# A nanobody against a Ferrovibrio esterase

The starting design was a 120-residue nanobody (VHH) that sat across several helices and a loop of an esterase from Ferrovibrio. All structures and binding effects here were computed rather than measured, and may be mistaken.

Target sequence: MLHRIKEFFFPPAVSTRAELQAFMTGEAAYLAQKTVIGYCRVKTMLDYEKLLTEAPFHDGHEICRWEAYASTLGDIIIMTESWLRPETPDARRRLADSLAGLYPLILNESVPVHRQNWADAIAAFNARYAQTHLEAALPPELIVTGSAALIHELVPIADRLKRNDREVILGDLRLHILAAHASMLKRFDRDALVTALMH

Starting nanobody: EVQLVESGGGLVQPGGSLTLSCAASGSTSSIEKTAWYRQAPGKKRELVAGIDKKGDSVYMDSVKGRFTISRDNAKNSVYLQMNSLRAEDTAVYYCAAKVKEWIGALRDYWGQGTLVTVSS

In silico complex, binder last:
Amino acid sequence: MLHRIKEFFFPPAVSTRAELQAFMTGEAAYLAQKTVIGYCRVKTMLDYEKLLTEAPFHDGHEICRWEAYASTLGDIIIMTESWLRPETPDARRRLADSLAGLYPLILNESVPVHRQNWADAIAAFNARYAQTHLEAALPPELIVTGSAALIHELVPIADRLKRNDREVILGDLRLHILAAHASMLKRFDRDALVTALMH
Amino acid sequence: EVQLVESGGGLVQPGGSLTLSCAASGSTSSIEKTAWYRQAPGKKRELVAGIDKKGDSVYMDSVKGRFTISRDNAKNSVYLQMNSLRAEDTAVYYCAAKVKEWIGALRDYWGQGTLVTVSS
């Protein structure tokens, strides 16, 4: 009985490492999917559903969504680090290290058919993230620039049709990460999360 | 993505009854669980009842036997039948859904709430 009640728990706050992991997974997946599908629907108009049944478009669409997911997960982790930053440099470093550990944990829950593993993505995230706690915190709308460029590159839309559309994709991603940021501000129990992430 | 709209709130006397409705739109086949929460002034939002895809339900102890959650898949709606209402049931009632997104990730969606006032 009590175990069944937990299945319906919709926590108003994000307070534990497990709750944070679920938040990050959900928001990253949403950013990636909403941006990729939204852009592809606009560019393919009435043909979107038909094209998804054809291997070249379907396969490119799926590759784009999964790679975008890995990239937007990095964005969500950076957004979280920026907001949770403790006062001292040692605490900042320890928190940043704890958050970095969530990247491989979350990604390795699912490996898409076009990949054998996430090793190169994890290495790229670690390189990107290594000095983040030493730098000025970025506003969320600046964090997604790399993800927008990646999506623009990978969408299965002909180059001539997408040539000038990086800013469109970036604008859409900015709307989505601002929504994720607002959810973070509303739901995160900062003191509980810092405690959970530090031990 | 899913939108949830609550309705059916209002003023009712102690001992009375109300039925709340939660109408879902959007990707409704992706909803895994739906729940009613409530929040009285100055108190934390708390689970009242929940129902899953299979129709299995749970209730908080203080409402068990008085409240019934049910689902109508044809109308994409979840209902909370509230009987034997008490003053302490006065709250804003919120509908929430756990939606299975791409890659199997669950995302929580909330409605705007509907006010229930139990007063003579």

Numbering runs sequentially along each chain, not by an antibody scheme. Binder residues A35, Y37, A96, K98, D108 and W110 surrounded the target's loop residue F10. On the target's N-terminal helix, CDR1 residue K33 met E7 and F8, while CDR2 faced R4, I5 and F8. CDR3 extended to other helices, placing binder W102 and I103 against target A29, W66 and Y69. Binder R107 paired with target E27, and binder E1 with target K34.

Each mutant was compared with the parent sequence, meaning the best design up to that point.

## 1. D52->N and Y109->F

The pair D52->N in CDR2 and Y109->F in CDR3 was, by prediction, a non-event for binding. The neutral asparagine lost the salt bridge to target R4 but stayed against target F8. Binder Y109 had only grazed target Y30, and phenylalanine made no lasting contact. Binder R107 picked up target G26. The salt bridge appeared dispensable in this combination, and neither substitution was kept.

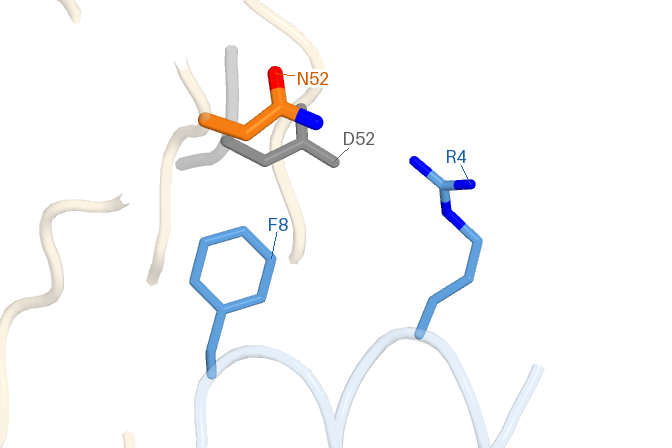
D52->N beside target R4 and F8, with the old side chain gray, the new one orange and target residues blue. Throughout, dashed lines are the polar contacts of just the one model drawn; the discussion ignores those that don't recur across predictions.

## 2. G50->I and R107->P

Predicted binding, given G50->I in CDR2 and R107->P in CDR3, dropped steeply. Binder G50 had brushed target F8, while R107 had paired with target E27 and leaned on Y30. The mutant could not be placed reliably, so its contacts were unknown. Isoleucine may have crowded a tight spot, and proline removed a charge while constraining the backbone, but the effects could not be separated. Both were discarded.

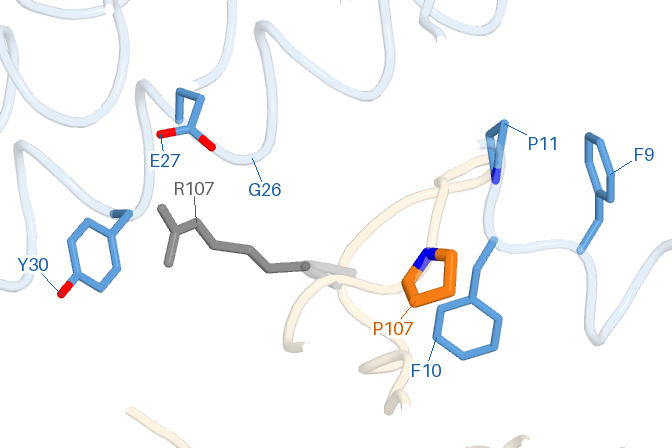
R107->P, with the mutant laid onto the earlier design's pose, near target F9, F10, P11, G26, E27 and Y30.

## 3. K33->Y and K98->I

With K33->Y in CDR1 and K98->I in CDR3, the binder was predicted to grip the target less well. Position 33 moved from target E7 and F8 to M1 and I5. Position 98 left target F10 and lost its hydrogen bond to the F9 backbone, resting instead against F8 and F9.

The whole binder shifted. Its Y37, L47 and L106 found new contacts, but D52, D56 and V58 lost theirs with target R4. The more hydrophobic pair seemed to favor a poorer seating, and the parent sequence stood.

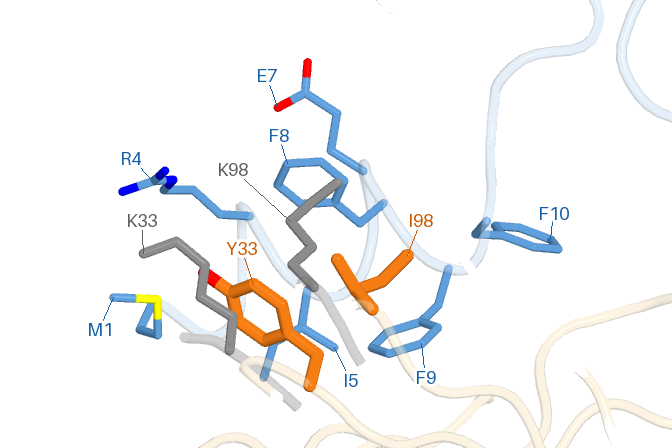
K33->Y and K98->I with target M1, R4, I5, E7, F8, F9 and F10.

## 4. W102->P

The CDR3 substitution W102->P was a computed loss for binding. Tryptophan had spanned two target helices, touching A29 and Q33 on one and R65, W66 and Y69 on the other. No trustworthy arrangement emerged for the mutant. Proline probably covered too little of that surface and may also have bent the loop, so W102 stayed.

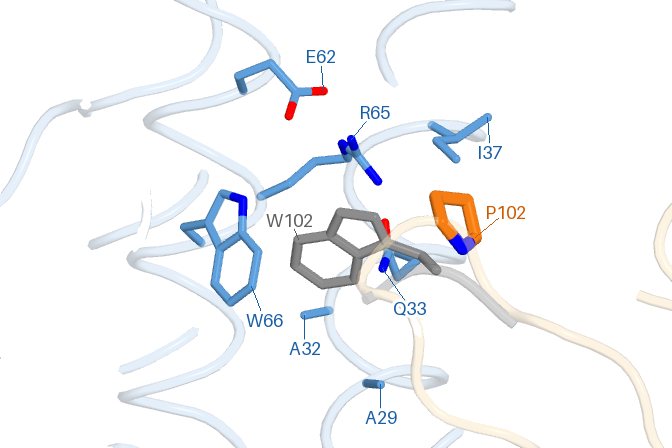
W102->P with target A29, A32, Q33, I37, E62, R65 and W66.

## 5. Y109->P

Modelled binding fell with Y109->P in CDR3. Tyrosine had only skimmed target Y30, and proline found no stable partner, but binder K98 lost its hydrogen bond to the backbone of target F9. Since phenylalanine had been tolerated here in mutant 1, the likely cause was proline's effect on the backbone at the base of CDR3. The substitution was dropped.

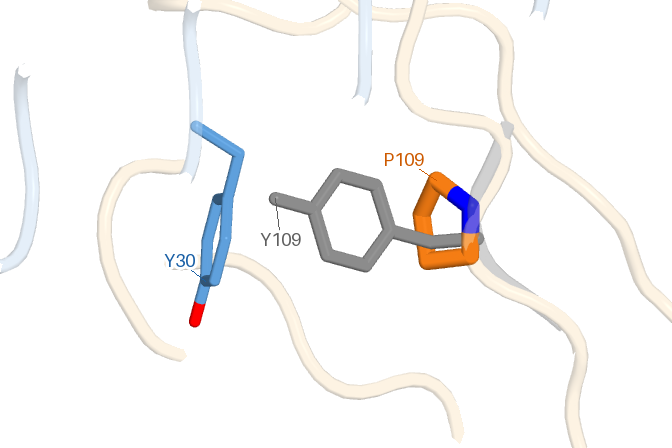
Y109->P beside target Y30.

## 6. W102->E

With W102->E in CDR3, the binder's predicted grip became far weaker. No dependable pose replaced the one in which tryptophan had covered target A29, Q33, R65, W66 and Y69. Glutamate might seem a natural partner for R65, but much of this patch was nonpolar. Bringing a charge there, on top of losing the ring, plausibly explained a larger loss than with proline. The parent sequence was retained.

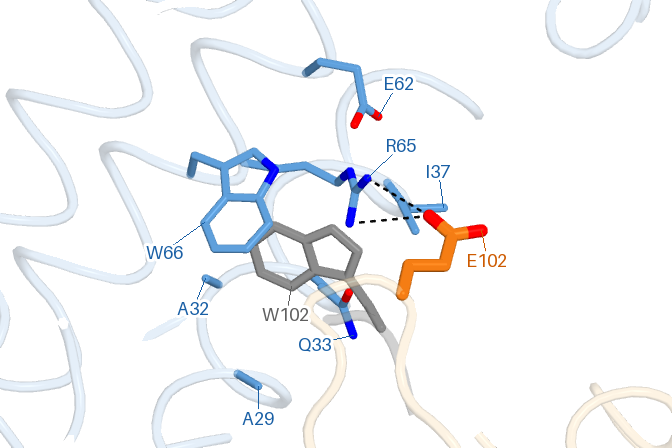
W102->E with target A29, A32, Q33, I37, E62, R65 and W66.

## 7. D56->A

The CDR2 substitution D56->A made little difference to computed binding. Aspartate had formed a salt bridge with target R4, whereas alanine made no persistent contact. Surface charge pairs often contribute little because water solvates the separated partners well, and binder D52 remained available to R4. Alanine was not adopted.

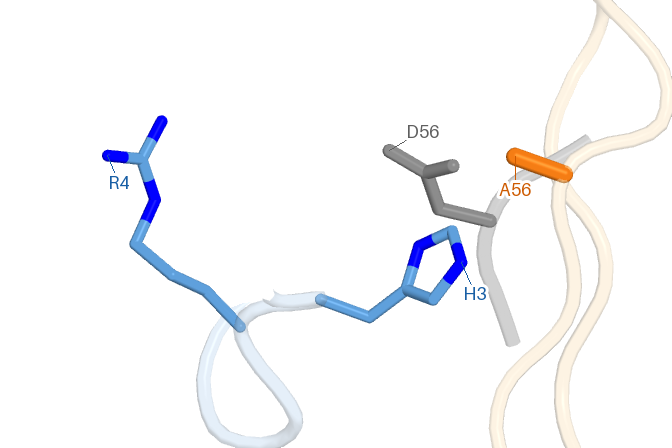
D56->A near target H3 and R4.

## 8. T34->V

Expected binding, given T34->V in CDR1, stayed level. Both residues made only glancing contact with target F8. Valine kept threonine's branched shape while exchanging a hydroxyl for a methyl, which apparently changed little for the target. The parent sequence kept T34.

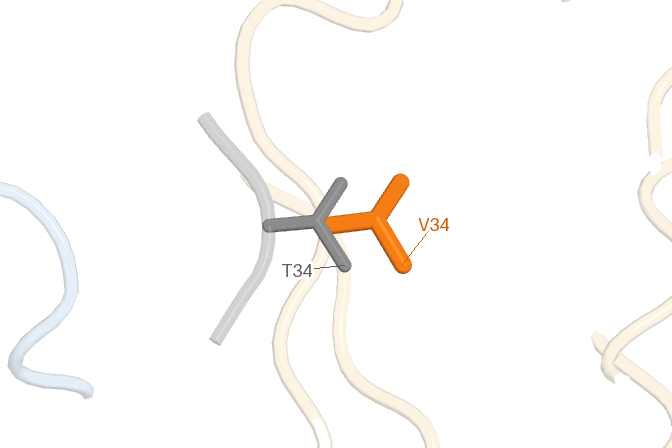
T34->V, with no target residue close enough to be drawn.

## 9. S57->T

With S57->T in CDR2, the binder held the target about as well as before in the prediction. Neither serine nor the slightly bulkier threonine engaged the target consistently. Elsewhere, binder E1 added packing against its salt-bridge partner, target K34, without evident benefit. The parent sequence was unchanged.

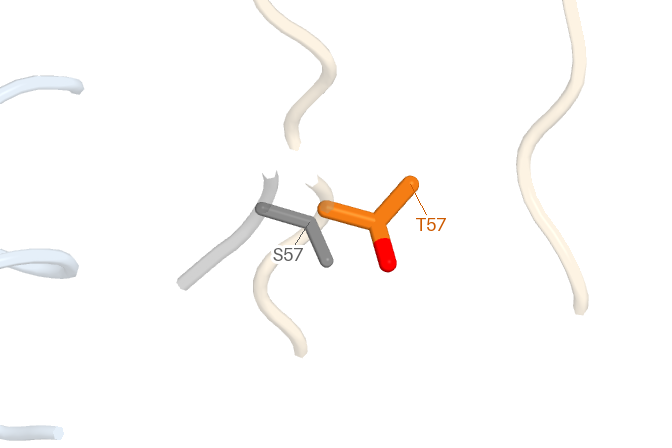
S57->T, with no target residue near enough to show.

## 10. K100->R

The CDR3 substitution K100->R was neutral for predicted binding. It preserved the positive charge, and neither side chain had a regular partner on the target. Binder D56 lost its salt bridge to target R4, again suggesting that this pairing mattered little. The mutant was set aside.

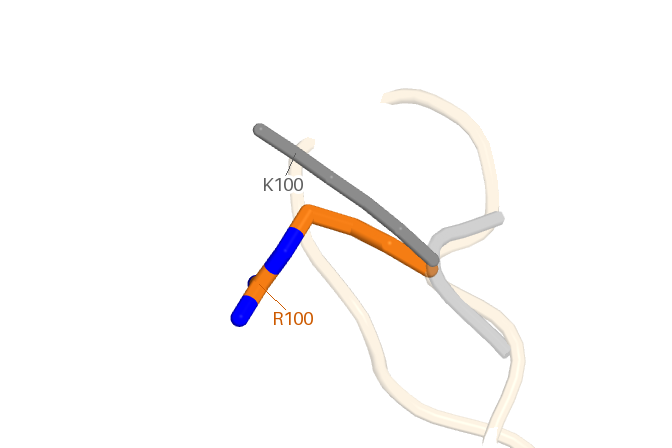
K100->R, with no target residue within drawing range.

## 11. W102->S

Computed binding declined with W102->S in CDR3. In place of tryptophan's broad packing, serine made hydrogen bonds to target Q33 and R65, plus a backbone hydrogen bond with Q33. These apparently could not repay the lost surface, perhaps because polar groups already bond well with water. Taken with proline and glutamate, the result pointed to a need for a large ring here, and W102 was kept.

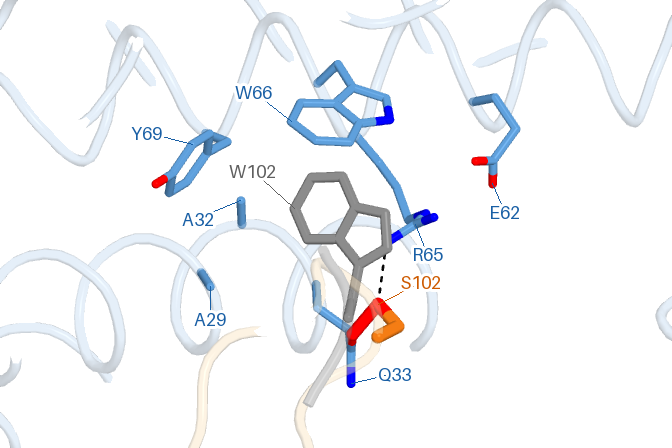
W102->S with target A29, A32, Q33, E62, R65, W66 and Y69.

## 12. V58->I

With V58->I in CDR2, the modelled grip was about the same. Valine had lain against target R4, I5 and F8. Isoleucine kept R4 and F8 but lost I5, and the salt bridge from binder D56 to target R4 disappeared. The site seemed to accept either branched hydrophobic residue without rewarding extra bulk, so valine remained.

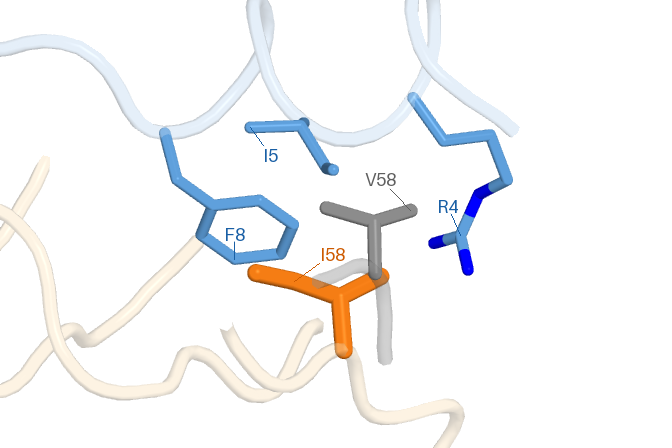
V58->I against target R4, I5 and F8.

## 13. E101->F

The CDR3 substitution E101->F was a predicted gain for binding. Glutamate had scarcely reached target Y30 and Q33, whereas phenylalanine settled against A29, Y30 and Q33. The ring probably extended the nonpolar surface already presented by binder W102 and I103. Elsewhere, binder K33 gained a salt bridge to target E7, and binder A105 left target T25. This mutant became the parent sequence.

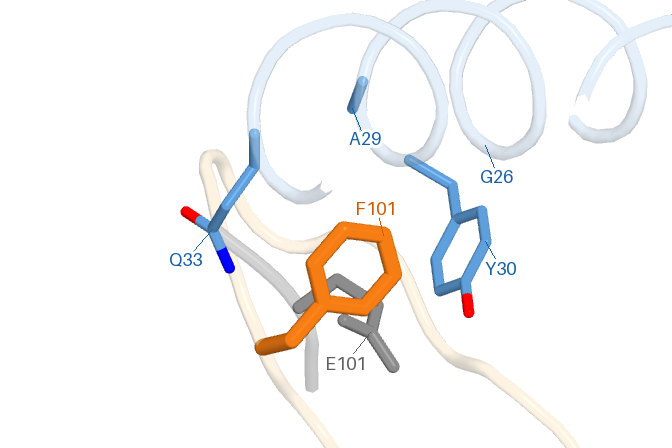
E101->F with target G26, A29, Y30 and Q33.

## 14. A97->V and D108->L

Given A97->V and D108->L, both in CDR3, expected binding fell below that of the new parent sequence. Position 97 stayed at the fringe of target F10. Binder D108 had rested against F10, but leucine lost that contact and only grazed target P11. Binder K98 gained a hydrogen bond to the backbone of target E7, while binder K33 lost its salt bridge to that residue. Added hydrophobicity thus brought no closer packing. Either substitution could have caused the loss, and neither was kept.

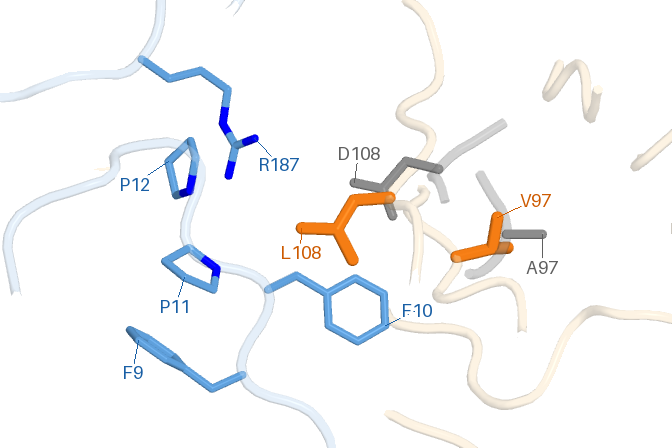
D108->L and A97->V with target F9, F10, P11, P12 and R187.

## 15. I103->L

With I103->L in CDR3, the binder was predicted to hold on about equally well. Leucine covered target A29, W66 and Y69 as isoleucine had, suggesting that either shape suited this patch. Farther away, binder K33 exchanged its contacts with target E7 for a hydrogen bond to the F8 backbone. Binder A35 moved from target F10 to F9, which binder Y37 also touched. The parent sequence kept I103.

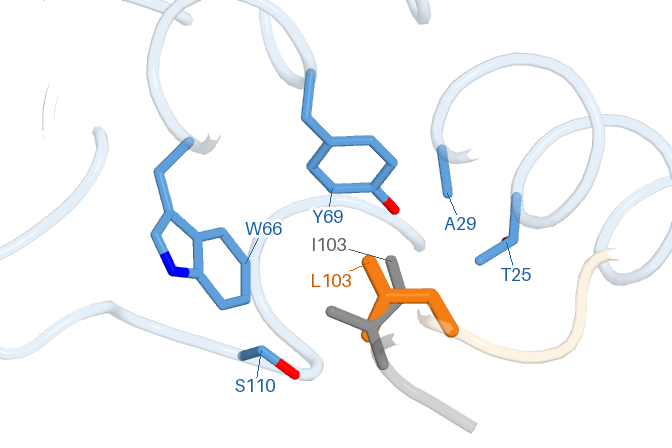
I103->L with target T25, A29, W66, Y69 and S110.

## 16. S57->T and D108->F

Together, S57->T in CDR2 and D108->F in CDR3 were a gain for modelled binding. Threonine came just within reach of target R4, which serine had not. Where aspartate had met target F10 alone, phenylalanine lay along F10, P11 and P12. Binder A105 gained target G26, while binder K98 lost its hydrogen bond to target F9 and binder F101 left target A29.

Aromatic rings stack well against prolines, and S57->T alone had been neutral in the starting design. F108 was therefore the likelier contributor, although it was never tested alone. Both substitutions were carried forward.

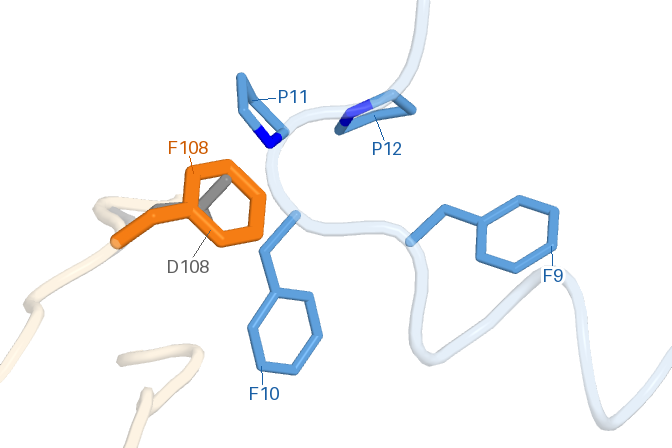
D108->F with target F9, F10, P11 and P12.

## The final design and the target's preferences

The best design combined S57->T, E101->F and D108->F. It was predicted to bind far better than the start, with a confidently modelled interface.

Final nanobody: EVQLVESGGGLVQPGGSLTLSCAASGSTSSIEKTAWYRQAPGKKRELVAGIDKKGDTVYMDSVKGRFTISRDNAKNSVYLQMNSLRAEDTAVYYCAAKVKFWIGALRFYWGQGTLVTVSS

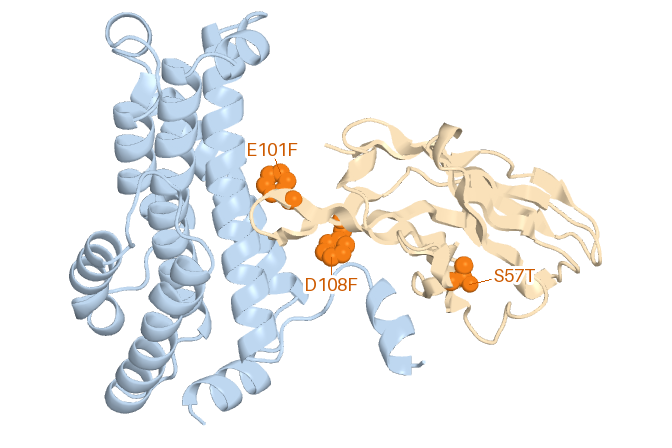
The whole final complex, with the target pale blue, the binder pale orange and side chains that differ from the start as orange spheres.

The predictions favored broad nonpolar packing on two parts of the target. The helical surface around A29, W66 and Y69 called for tryptophan at binder position 102 and isoleucine or leucine at 103. Phenylalanine was preferred to glutamate at 101, although it was not among the final design's main contacts. The target's F10 to P12 stretch appeared to favor an aromatic residue at binder position 108, with binder K33, A35, A96, K98 and W110 around F10 and Y37 hydrogen bonding to the target backbone.

Salt bridges from binder E1, K33 and R107 to target K34, E7 and E27, respectively, completed the final interface, whereas those to target R4 seemed optional. Conservative substitutions at binder positions 34, 58 and 100 offered little. The predictions disfavored small or acidic residues at 102 and proline at 102 or 109. They also disfavored three pairs: G50->I with R107->P, K33->Y with K98->I, and A97->V with D108->L. Added hydrophobic bulk seemed to pay only where it lay against more of the target while preserving the binder's seating.